The target was a gamma-glutamylcyclotransferase AIG2-like domain-containing protein from Sphingobium.

Target sequence: MNSPFRLFTYGQLMPGGTGYQTLGLEHRTRHLGPDRVAGRLYHLGDYPGLITGAHGIVQGEVLEFEEPGLIEEIDLYELYDPENPVGSEYRRIEVDLLDSPRRVWTYEYNRTVRDRPIIATGNWRMR

Starting antibody Fv, numbered sequentially along each chain: VH: EVQLVQSGAEVKKPGSSVKVSCKASGGTFSVLIISWVRQAPGQGLEWMGVISSYIGAADYAQKFQGRVTITADESTSTAYMELSSLRSEDTAVYYCARPKTPKSIFALAYWGQGTLVTVSS VL: NFMLTQPHSVSESPGKTVTISCTRSSGSIGSNDVQWYQQRPGSAPTTVIYRDSERPSGVPDRFSGSIDSSSNSASLTISGLKTEDEADYYCQSQDEYLNVAVFGGGTKLTVL

Predicted complex (target, then binder):
């Protein structure tokens, strides 16, 4: 009787994205719909990075799942090691959704963005 | 260290099939993601397809749809490429390749040694 | 799909600098990462640039990659050319929606 994970996705893990396809998330998750978080979205190449904070809005999609072990598979995909969060490229953190009264998980980028372009739309699909 | 070791060279007749193996060892992530690239003599590199062992499904270049089947056996860390209805223009070196990270599956960091397939009558 | 177009061949003298272009036919070159591979005769390809401009460990810093949005192209630049740089060079990118890779036609670099 485990509580479901809810995950705000904003890049490769969004429905139709490369990570979503690679992890087979269509058949392993329930799509709760679009939502937004406070932060900025950066262009890192084939994938974006989220930095949470007051100076922007990032658009994304919320996924829900209960499958045991799936969160560990997603952590590995996102290069997050819960035993070494400081050394990880992304960290799994909790965020407040802007369009619903929910607090959910997301992956915040954990490297410098100093020389990376901002995605001005806050929307990976409109980058 | 990541290594990709492919099966040996093959000589085939037109109309037959070939199945090339690629055994992966090492690496930093658990999912087997393997791409296949071929190169005819004196020609450039040509993408054939990719498999991810998460769902066992492959994506193929349009040119090879219907003739190529890419599969994976996660228990042995081995990917396979089977090309059917062989023609002389299928004579090529066939490479397998693997990304360094699942976030960039098309950035081919590690390459197998290549497998020469010769199609002749 | 899109195509990646490279010059068929380039040549330059030892110690000089060469630039190999890679032009994308449709969609933005900046939408997807560009890789560059070196292939010496009789050998498997090796990666010299990934993610547009990053070098794998062991690749000399005289190899550099760049993107030019105005010409919709990527470039591989090799400075301080050495005779061992003589090889075929391929650019590669991907179509994320079709989940496929696309190679350029290749460029033969001759060092004279």
């Amino acid at each position: 009787m485990n509580s479901p994970f809810r995950l705000f996705t904003y890049g490769q893990l969004m429905p139709g994205g490369t990570g979503y396809q690679t992890l087979g998330l269509e058949h392993r998750t329930r799509h709760l719909g679009p939502d937004r978080v406070a932060g900025r979205l950066y262009h890192l190449g084939d994938y974006p990075g989220l930095i949470t904070g007051a100076h922007g809005i990032v658009q994304g999609e919320v996924l829900e799942f209960e499958e045991p072990g799936l969160i560990e598979e997603i952590d590995l995909y996102e290069l997050y090691d819960p035993e070494n969060p400081v050394g990880s490229e992304y960290r799994r953190i909790e965020v407040d959704l802007l369009d619903s009264p929910r607090r959910v998980w997301t992956y915040e980028y954990n490297r410098t963005v100093r020389d990376r372009p901002i995605i001005a739309t806050g929307n990976w699909r409109m980058r | 260290e990541v290594q990709l070791v492919q099966s040996g060279a093959e000589v085939k007749k037109p109309g037959s099939s070939v199945k090339v193996s690629c055994k992966a060892s090492g690496g930093t992530f658990s999912v087997l993601i393997i791409s296949w690239v071929r190169q005819a003599p004196g020609q450039g590199l040509e993408w054939m397809g990719v498999i991810s062992s998460y769902i066992g499904a492959a994506d193929y270049a349009q040119k090879f749809q219907g003739r190529v089947t890419i599969t994976a056996d996660e228990s042995t860390s081995t990917a396979y490429m089977e090309l059917s209805s062989l023609r002389s223009e299928d004579t090529a070196v066939y490479y397998c390749a693997r990304p360094k990270t699942p976030k960039s599956i098309f950035a081919l960091a590690y390459w197998g040694q290549g497998t020469l397939v010769t199609v002749s009558s | 799909n899109f195509m990646l177009t490279q010059p068929h061949s380039v040549s330059e003298s030892p110690g000089k600098t060469v630039t190999i272009s890679c032009t994308r036919s449709s969609g933005s070159i900046g939408s997807n990462d560009v890789q560059w591979y070196q292939q010496r005769p009789g050998s498997a390809p090796t990666t010299v640039i990934y993610r547009d401009s990053e070098r794998p460990s062991g690749v000399p810093d005289r190899f550099s990659g760049s993107i030019d949005s105005s010409s919709n192209s990527a470039s591989l630049t090799i400075s301080g050319l050495k005779t061992e740089d003589e090889a075929d060079y391929y650019c590669q990118s991907q179509d994320e929606y079709l989940n496929v890779a696309v190679f350029g036609g290749g460029t033969k670099l001759t060092v004279l």

Every structure and binding verdict here came from computation rather than measurement.

The first mutant, heavy-chain Pro102Glu + light-chain Asn32Arg, was predicted to reduce affinity. Pro102 in CDR-H3 had rested against target Tyr77, while Asn32 in CDR-L1 had grazed target Asp46 and Arg127. No reliable pose emerged, so the new contacts were unknown, but a charged glutamate may have been a poor partner for the tyrosine ring.

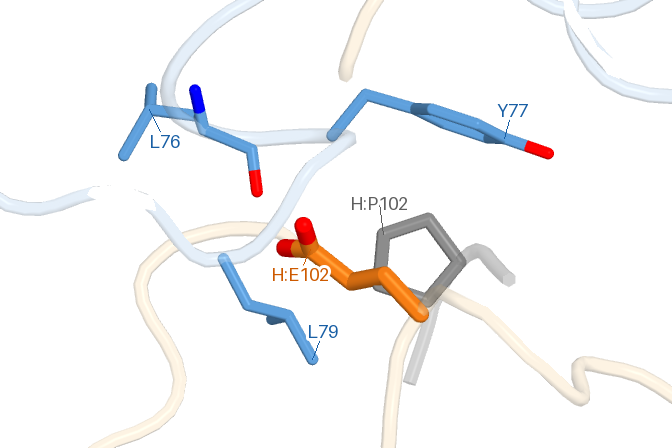
Heavy-chain Pro102Glu near target Leu76, Tyr77 and Leu79, with the old side chain gray, the new one orange and target residues blue. Here and below, any dashes link polar atoms that lie close in one sampled model; a bond that most other predictions lack is treated as absent in the text.

Heavy-chain Lys103Ile + light-chain Asp33His + Arg51Ala + Asn99Ile looked like a worse binder than the template, the best design so far, in the prediction. Lys103 had hydrogen-bonded to target Gln12 and formed a salt bridge with Glu78. Asp33 and Arg51 had hydrogen-bonded to the target's Leu44 to Tyr47 loop, while Asn99 made only slight contact. Removing so many polar partners probably explained why the mutant could not be placed with confidence.

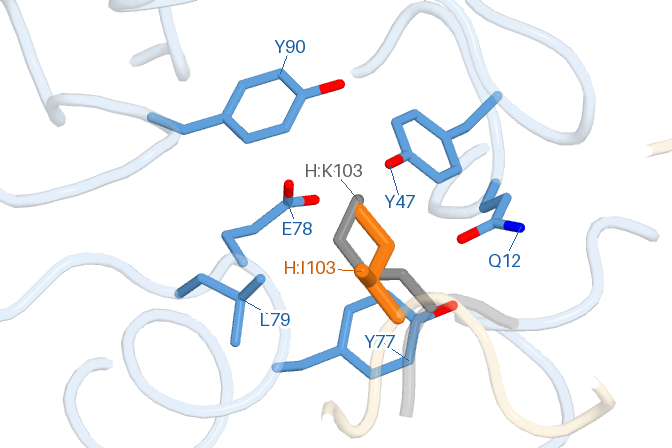
Heavy-chain Lys103Ile among target Gln12, Tyr47, Glu78 and Tyr90.

Heavy-chain Ile55Leu was tried alone, and predicted binding declined. Ile55 in CDR-H2 had only brushed target Gly24, and the mutant had no dependable pose. The contacts did not explain the cost of so conservative a swap.

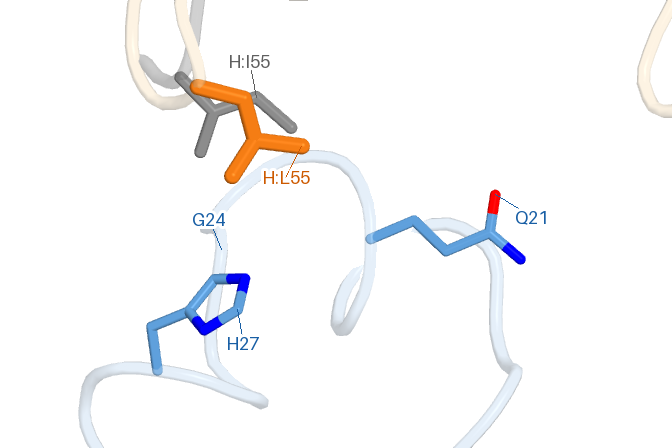
Heavy-chain Ile55Leu beside target Gln21, Gly24 and His27.

Next came heavy-chain Ile55Leu + light-chain Asp52Asn + Gln94Ile + Val100Ala: essentially no change from the template in computed binding. Leu55 now packed against target Thr22, Leu23 and Gly24. However, Ile94 could not keep glutamine's hydrogen bond to target Asp46, and heavy-chain Ile105 left target Thr18. Light-chain positions 52 and 100 made no steady contact. Gains and losses may have cancelled, and the starting design remained the template.

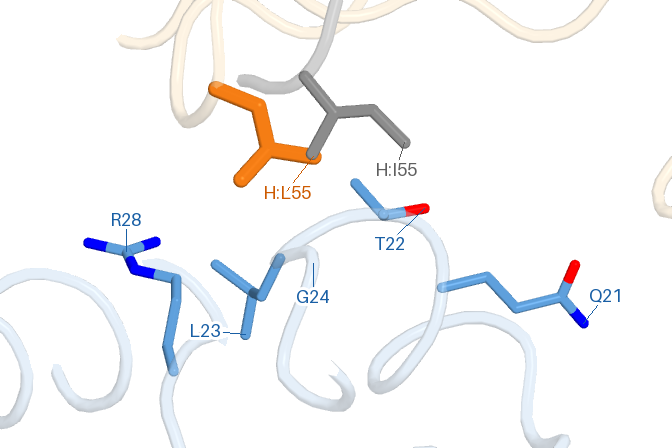
Heavy-chain Ile55Leu with target Thr22, Leu23 and Gly24.

The prediction for heavy-chain Ser30Thr + Lys103Arg + Ile105Pro + light-chain Asn32Leu was reduced affinity. Ser30 and Asn32 had been marginal contacts, but Ile105 had leaned on target Thr18, and Lys103 had lain against target Tyr47, Leu79 and Tyr90. Arginine keeps the charge with a broader tip, and proline restricts the backbone. Either could have disturbed CDR-H3, though there was no trustworthy pose to check.

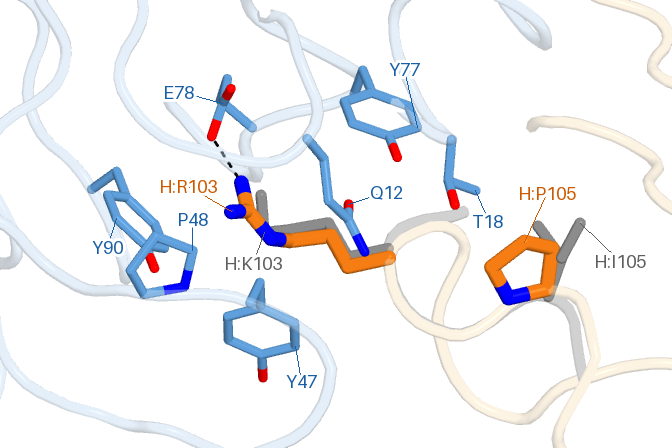
Heavy-chain Lys103Arg + Ile105Pro near target Gln12, Thr18, Tyr47 and Glu78.

Heavy-chain Pro102Ile + light-chain Gly30Tyr was modelled as a worse binder than the template. The swaps replaced the proline on target Tyr77 and a glycine skimming target His43, and no clear pose resulted. Both a charged and a hydrophobic replacement had now fared poorly at heavy-chain 102, suggesting that proline's shape mattered, although neither was tested alone.

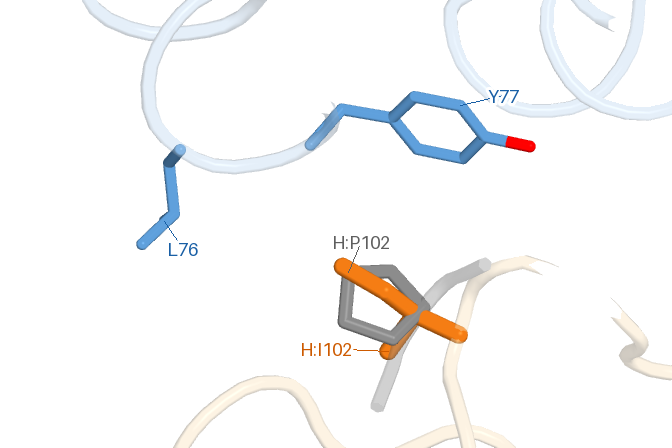
Heavy-chain Pro102Ile beside target Leu76 and Tyr77.

With light-chain Gln94Arg, predicted binding improved. This CDR-L3 glutamine had hydrogen-bonded to target Asp46, whereas arginine only grazed Asp46 and Thr18. The pose shifted, however: light-chain Asn32 gained a hydrogen bond to target Asp46, and light-chain Arg51 a salt bridge to target Glu89. Some contacts with target Thr18, Arg127 and the Asp46 backbone were lost. The benefit seemed to come from reseating the antibody, and this mutant became the template.

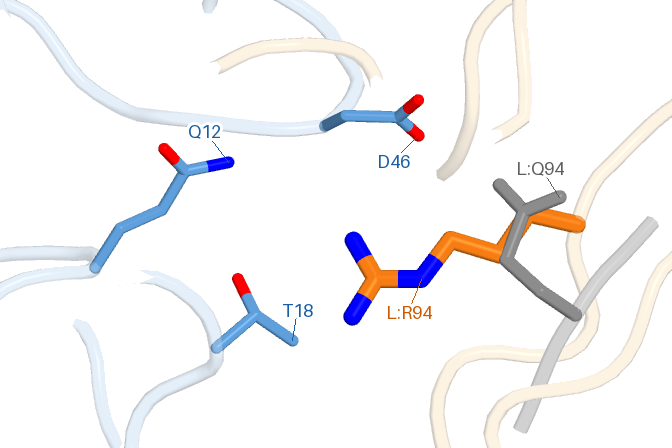
Light-chain Gln94Arg with target Gln12, Thr18 and Asp46.

Light-chain Gly30Leu + Arg51Asn was a large regression in predicted binding. Gly30 had hardly touched the target, but Arg51 in CDR-L2 had packed against target Tyr47, hydrogen-bonded to it and paired with Glu89. Short, neutral asparagine cannot form that salt bridge, a likely reason why no convincing pose was found.

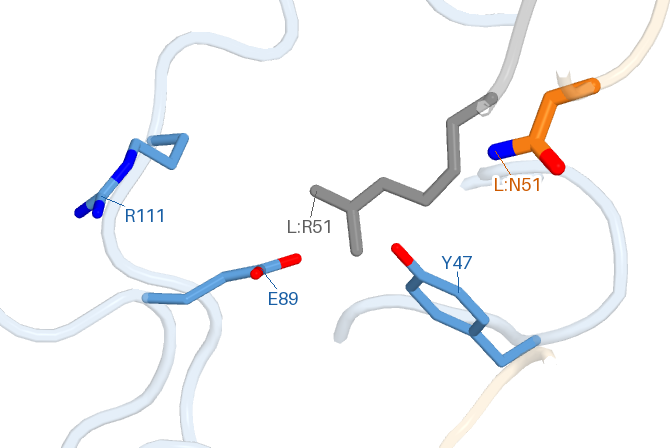
Light-chain Arg51Asn near target Tyr47, Glu89 and Arg111.

Heavy-chain Ser30Lys was computed to enhance affinity and was carried forward. Neither residue at this CDR-H1 position made steady contact, though light-chain Asp33 regained its hydrogen bond to the backbone of target Asp46. Longer-range attraction to target Glu73 was possible, but the contacts offered no direct explanation.

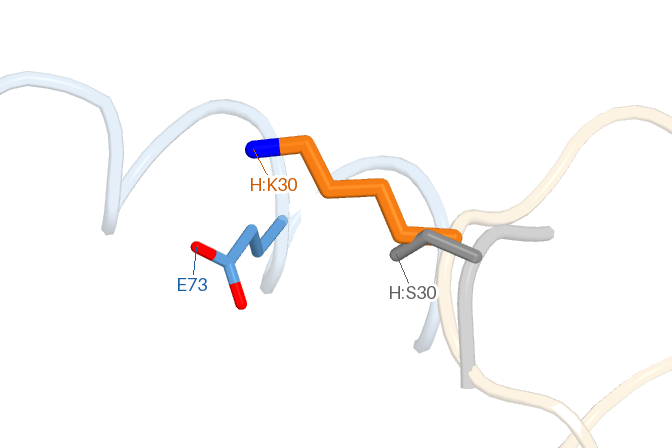
Heavy-chain Ser30Lys and target Glu73.

The light-chain Gly30Arg mutant looked neither better nor worse than the template in predicted binding. Like glycine, arginine merely skirted target His43 and Gly45, so its length and charge apparently found no partner. The template stayed as it was.

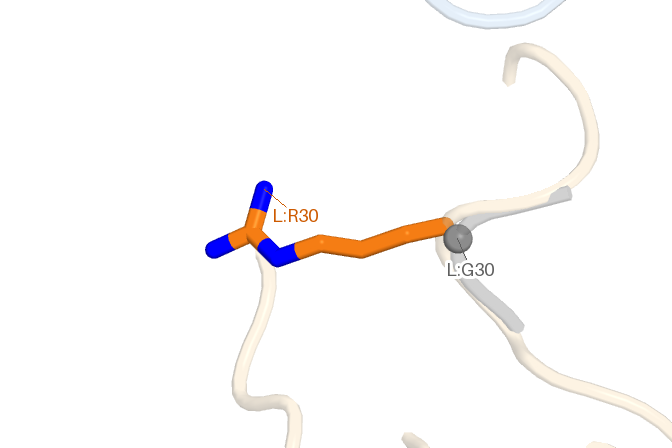
Light-chain Gly30Arg, with no target residue close enough to draw.

Heavy-chain Ile55Leu + Ala57Asn + light-chain Gly30Arg + Tyr97Ser were made together, and modelled binding improved. Where Ile55 had brushed target Gln21 and Gly24, Leu55 packed against His27 in a target helix. Arg30 remained peripheral, and the other two positions had no steady contact before or after. The new packing may have helped, but Ile55Leu alone had hurt an earlier template, so no single swap could take the credit. All four were kept.

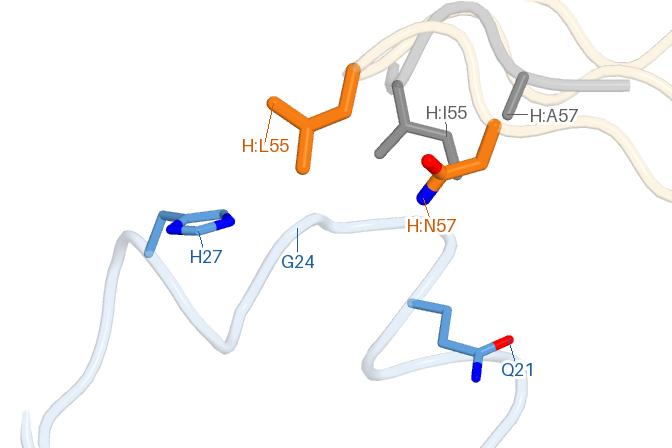
Heavy-chain Ile55Leu + Ala57Asn near target Gln21, Gly24 and His27.

Then came heavy-chain Lys103Phe + light-chain Arg51His: a steep predicted regression from the template. The old residues had formed salt bridges with target Glu78 and Glu89 respectively, and both had packed against Tyr47. Phenylalanine is uncharged and histidine mostly so, and losing both bridges plausibly explained the lack of a settled pose.

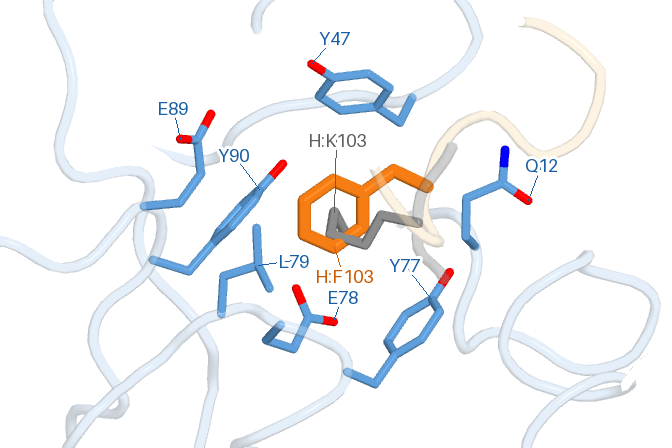
Heavy-chain Lys103Phe among target Tyr47, Glu78, Glu89 and Tyr90.

Heavy-chain Tyr54Arg + light-chain Ser53Asn was predicted to raise affinity and became the template. Tyr54 in CDR-H2 had lain against target Leu23, Gly24 and Arg28. Arg54 instead made a salt bridge to helical target Glu73 and a backbone-to-backbone hydrogen bond with Thr22, while heavy-chain Ser53 gained a hydrogen bond to the backbone of target Gln21. These links apparently outweighed the like charge of nearby target Arg28. Light-chain position 53 made no steady contact either way, making Arg54 the likelier contributor, though it was not isolated.

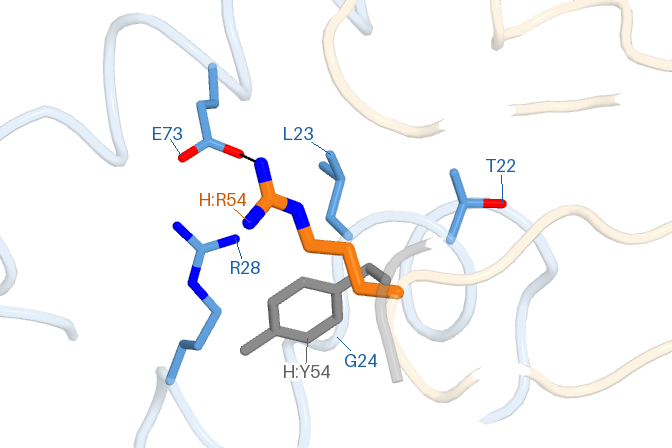
Heavy-chain Tyr54Arg with target Thr22, Leu23, Arg28 and Glu73.

The heavy-chain Ser52Thr + Ser53Gly + light-chain Arg51Tyr + Arg94Lys mutant looked like a far worse binder in the prediction. The serines' hydrogen bonds to target Thr22 and Gln21 disappeared, leaving Thr52 simply resting on Thr22. Tyr51 packed against target Gly45 and Asp46 in place of arginine's bonds to Tyr47 and Glu89. In the shifted pose, Lys94 gained a salt bridge to target Asp46, but neither that nor the new packing seemed to repay the lost polar contacts.

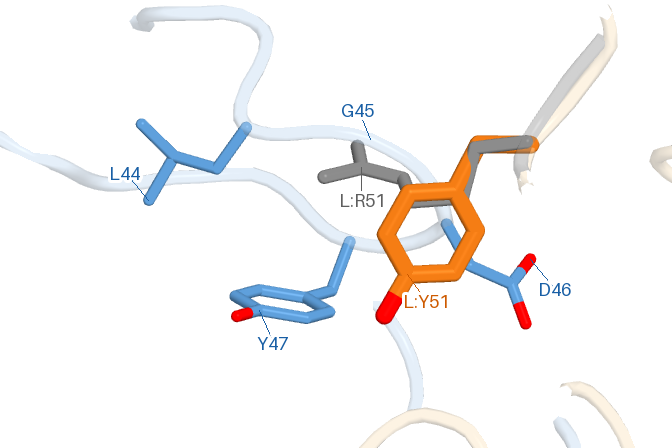
Light-chain Arg51Tyr near target Leu44, Gly45, Asp46 and Tyr47, with the old binder laid onto the new pose.

With heavy-chain Phe29Tyr + Ser52His + Lys103Trp + light-chain Ser31Phe, expected binding declined sharply. Tyr29 lost phenylalanine's packing against target Leu23 and Tyr77, although His52 hydrogen-bonded to target Thr22 and Phe31 settled against target His43 and Pro117. Trp103 made broad contact in lysine's old site but could not form the salt bridge to target Glu78. The pose moved, and CDR-H2's hydrogen bonds were rearranged. Extra aromatic bulk appeared to be no substitute for the original fit.

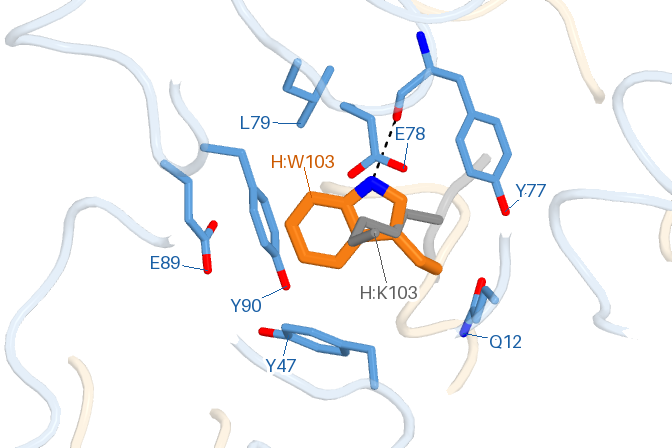
Heavy-chain Lys103Trp among target Tyr47, Tyr77, Glu78 and Tyr90.

Light-chain Arg94Ile was a regression from the template in computed binding. Arginine had lightly touched target Gln12, Thr18 and Asp46, and isoleucine grazed only Asp46. Heavy-chain Lys103 gained a hydrogen bond to target Gln12, but heavy-chain Ser53 lost its bond to target Gln21. Arginine may have supported the pose or offset the negative charge where light-chain Asp33 and Glu96 approached target Asp46.

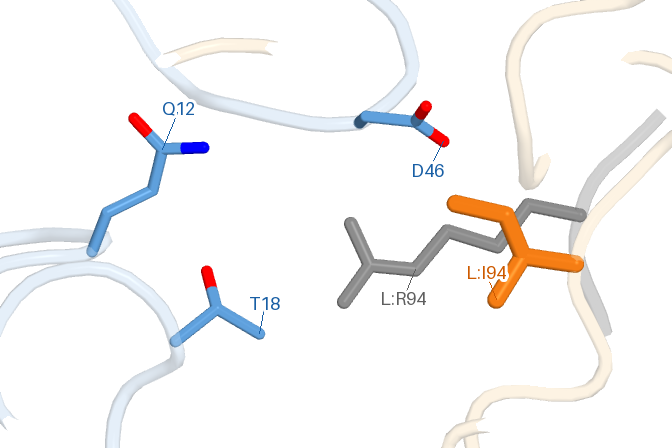
Light-chain Arg94Ile with target Gln12, Thr18 and Asp46.

The best design overall carried heavy-chain Ser30Lys + Tyr54Arg + Ile55Leu + Ala57Asn and light-chain Gly30Arg + Ser53Asn + Gln94Arg + Tyr97Ser. It was predicted to bind far better than the start, with a confidently modelled interface.

Final sequence: VH: EVQLVQSGAEVKKPGSSVKVSCKASGGTFKVLIISWVRQAPGQGLEWMGVISSRLGNADYAQKFQGRVTITADESTSTAYMELSSLRSEDTAVYYCARPKTPKSIFALAYWGQGTLVTVSS VL: NFMLTQPHSVSESPGKTVTISCTRSSGSIRSNDVQWYQQRPGSAPTTVIYRDNERPSGVPDRFSGSIDSSSNSASLTISGLKTEDEADYYCQSRDESLNVAVFGGGTKLTVL

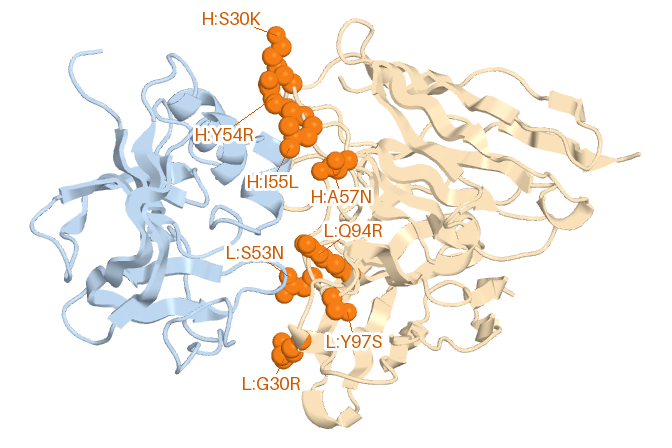
The final complex, with the target pale blue, the binder pale orange and side chains that differ from the start as orange spheres.

Against this target, the predictions favored long, positive side chains facing its glutamates: heavy-chain Lys103 at Glu78, light-chain Arg51 at Glu89 and heavy-chain Arg54 at Glu73. Single swaps also supported light-chain Arg94 and heavy-chain Lys30 despite little direct contact, whereas added charge at light-chain 30 made no difference alone.

Around those charges, the favored design used hydrophobic heavy-chain Phe29 and Pro102 against target Tyr77, and Leu55 against target His27. Small, polar heavy-chain Ser52 and Ser53 hydrogen-bonded to target Thr22 and Gln21. On the light chain, Asn32 and Asp33 held target Asp46, and Glu96 paired with target Arg127.

The predictions disfavored isoleucine in place of light-chain Arg94, and every mutant that replaced heavy-chain Pro102, heavy-chain Lys103 or light-chain Arg51, although those three were only ever changed alongside other residues. Above all, they argued against trading the salt bridges for hydrophobic or aromatic bulk.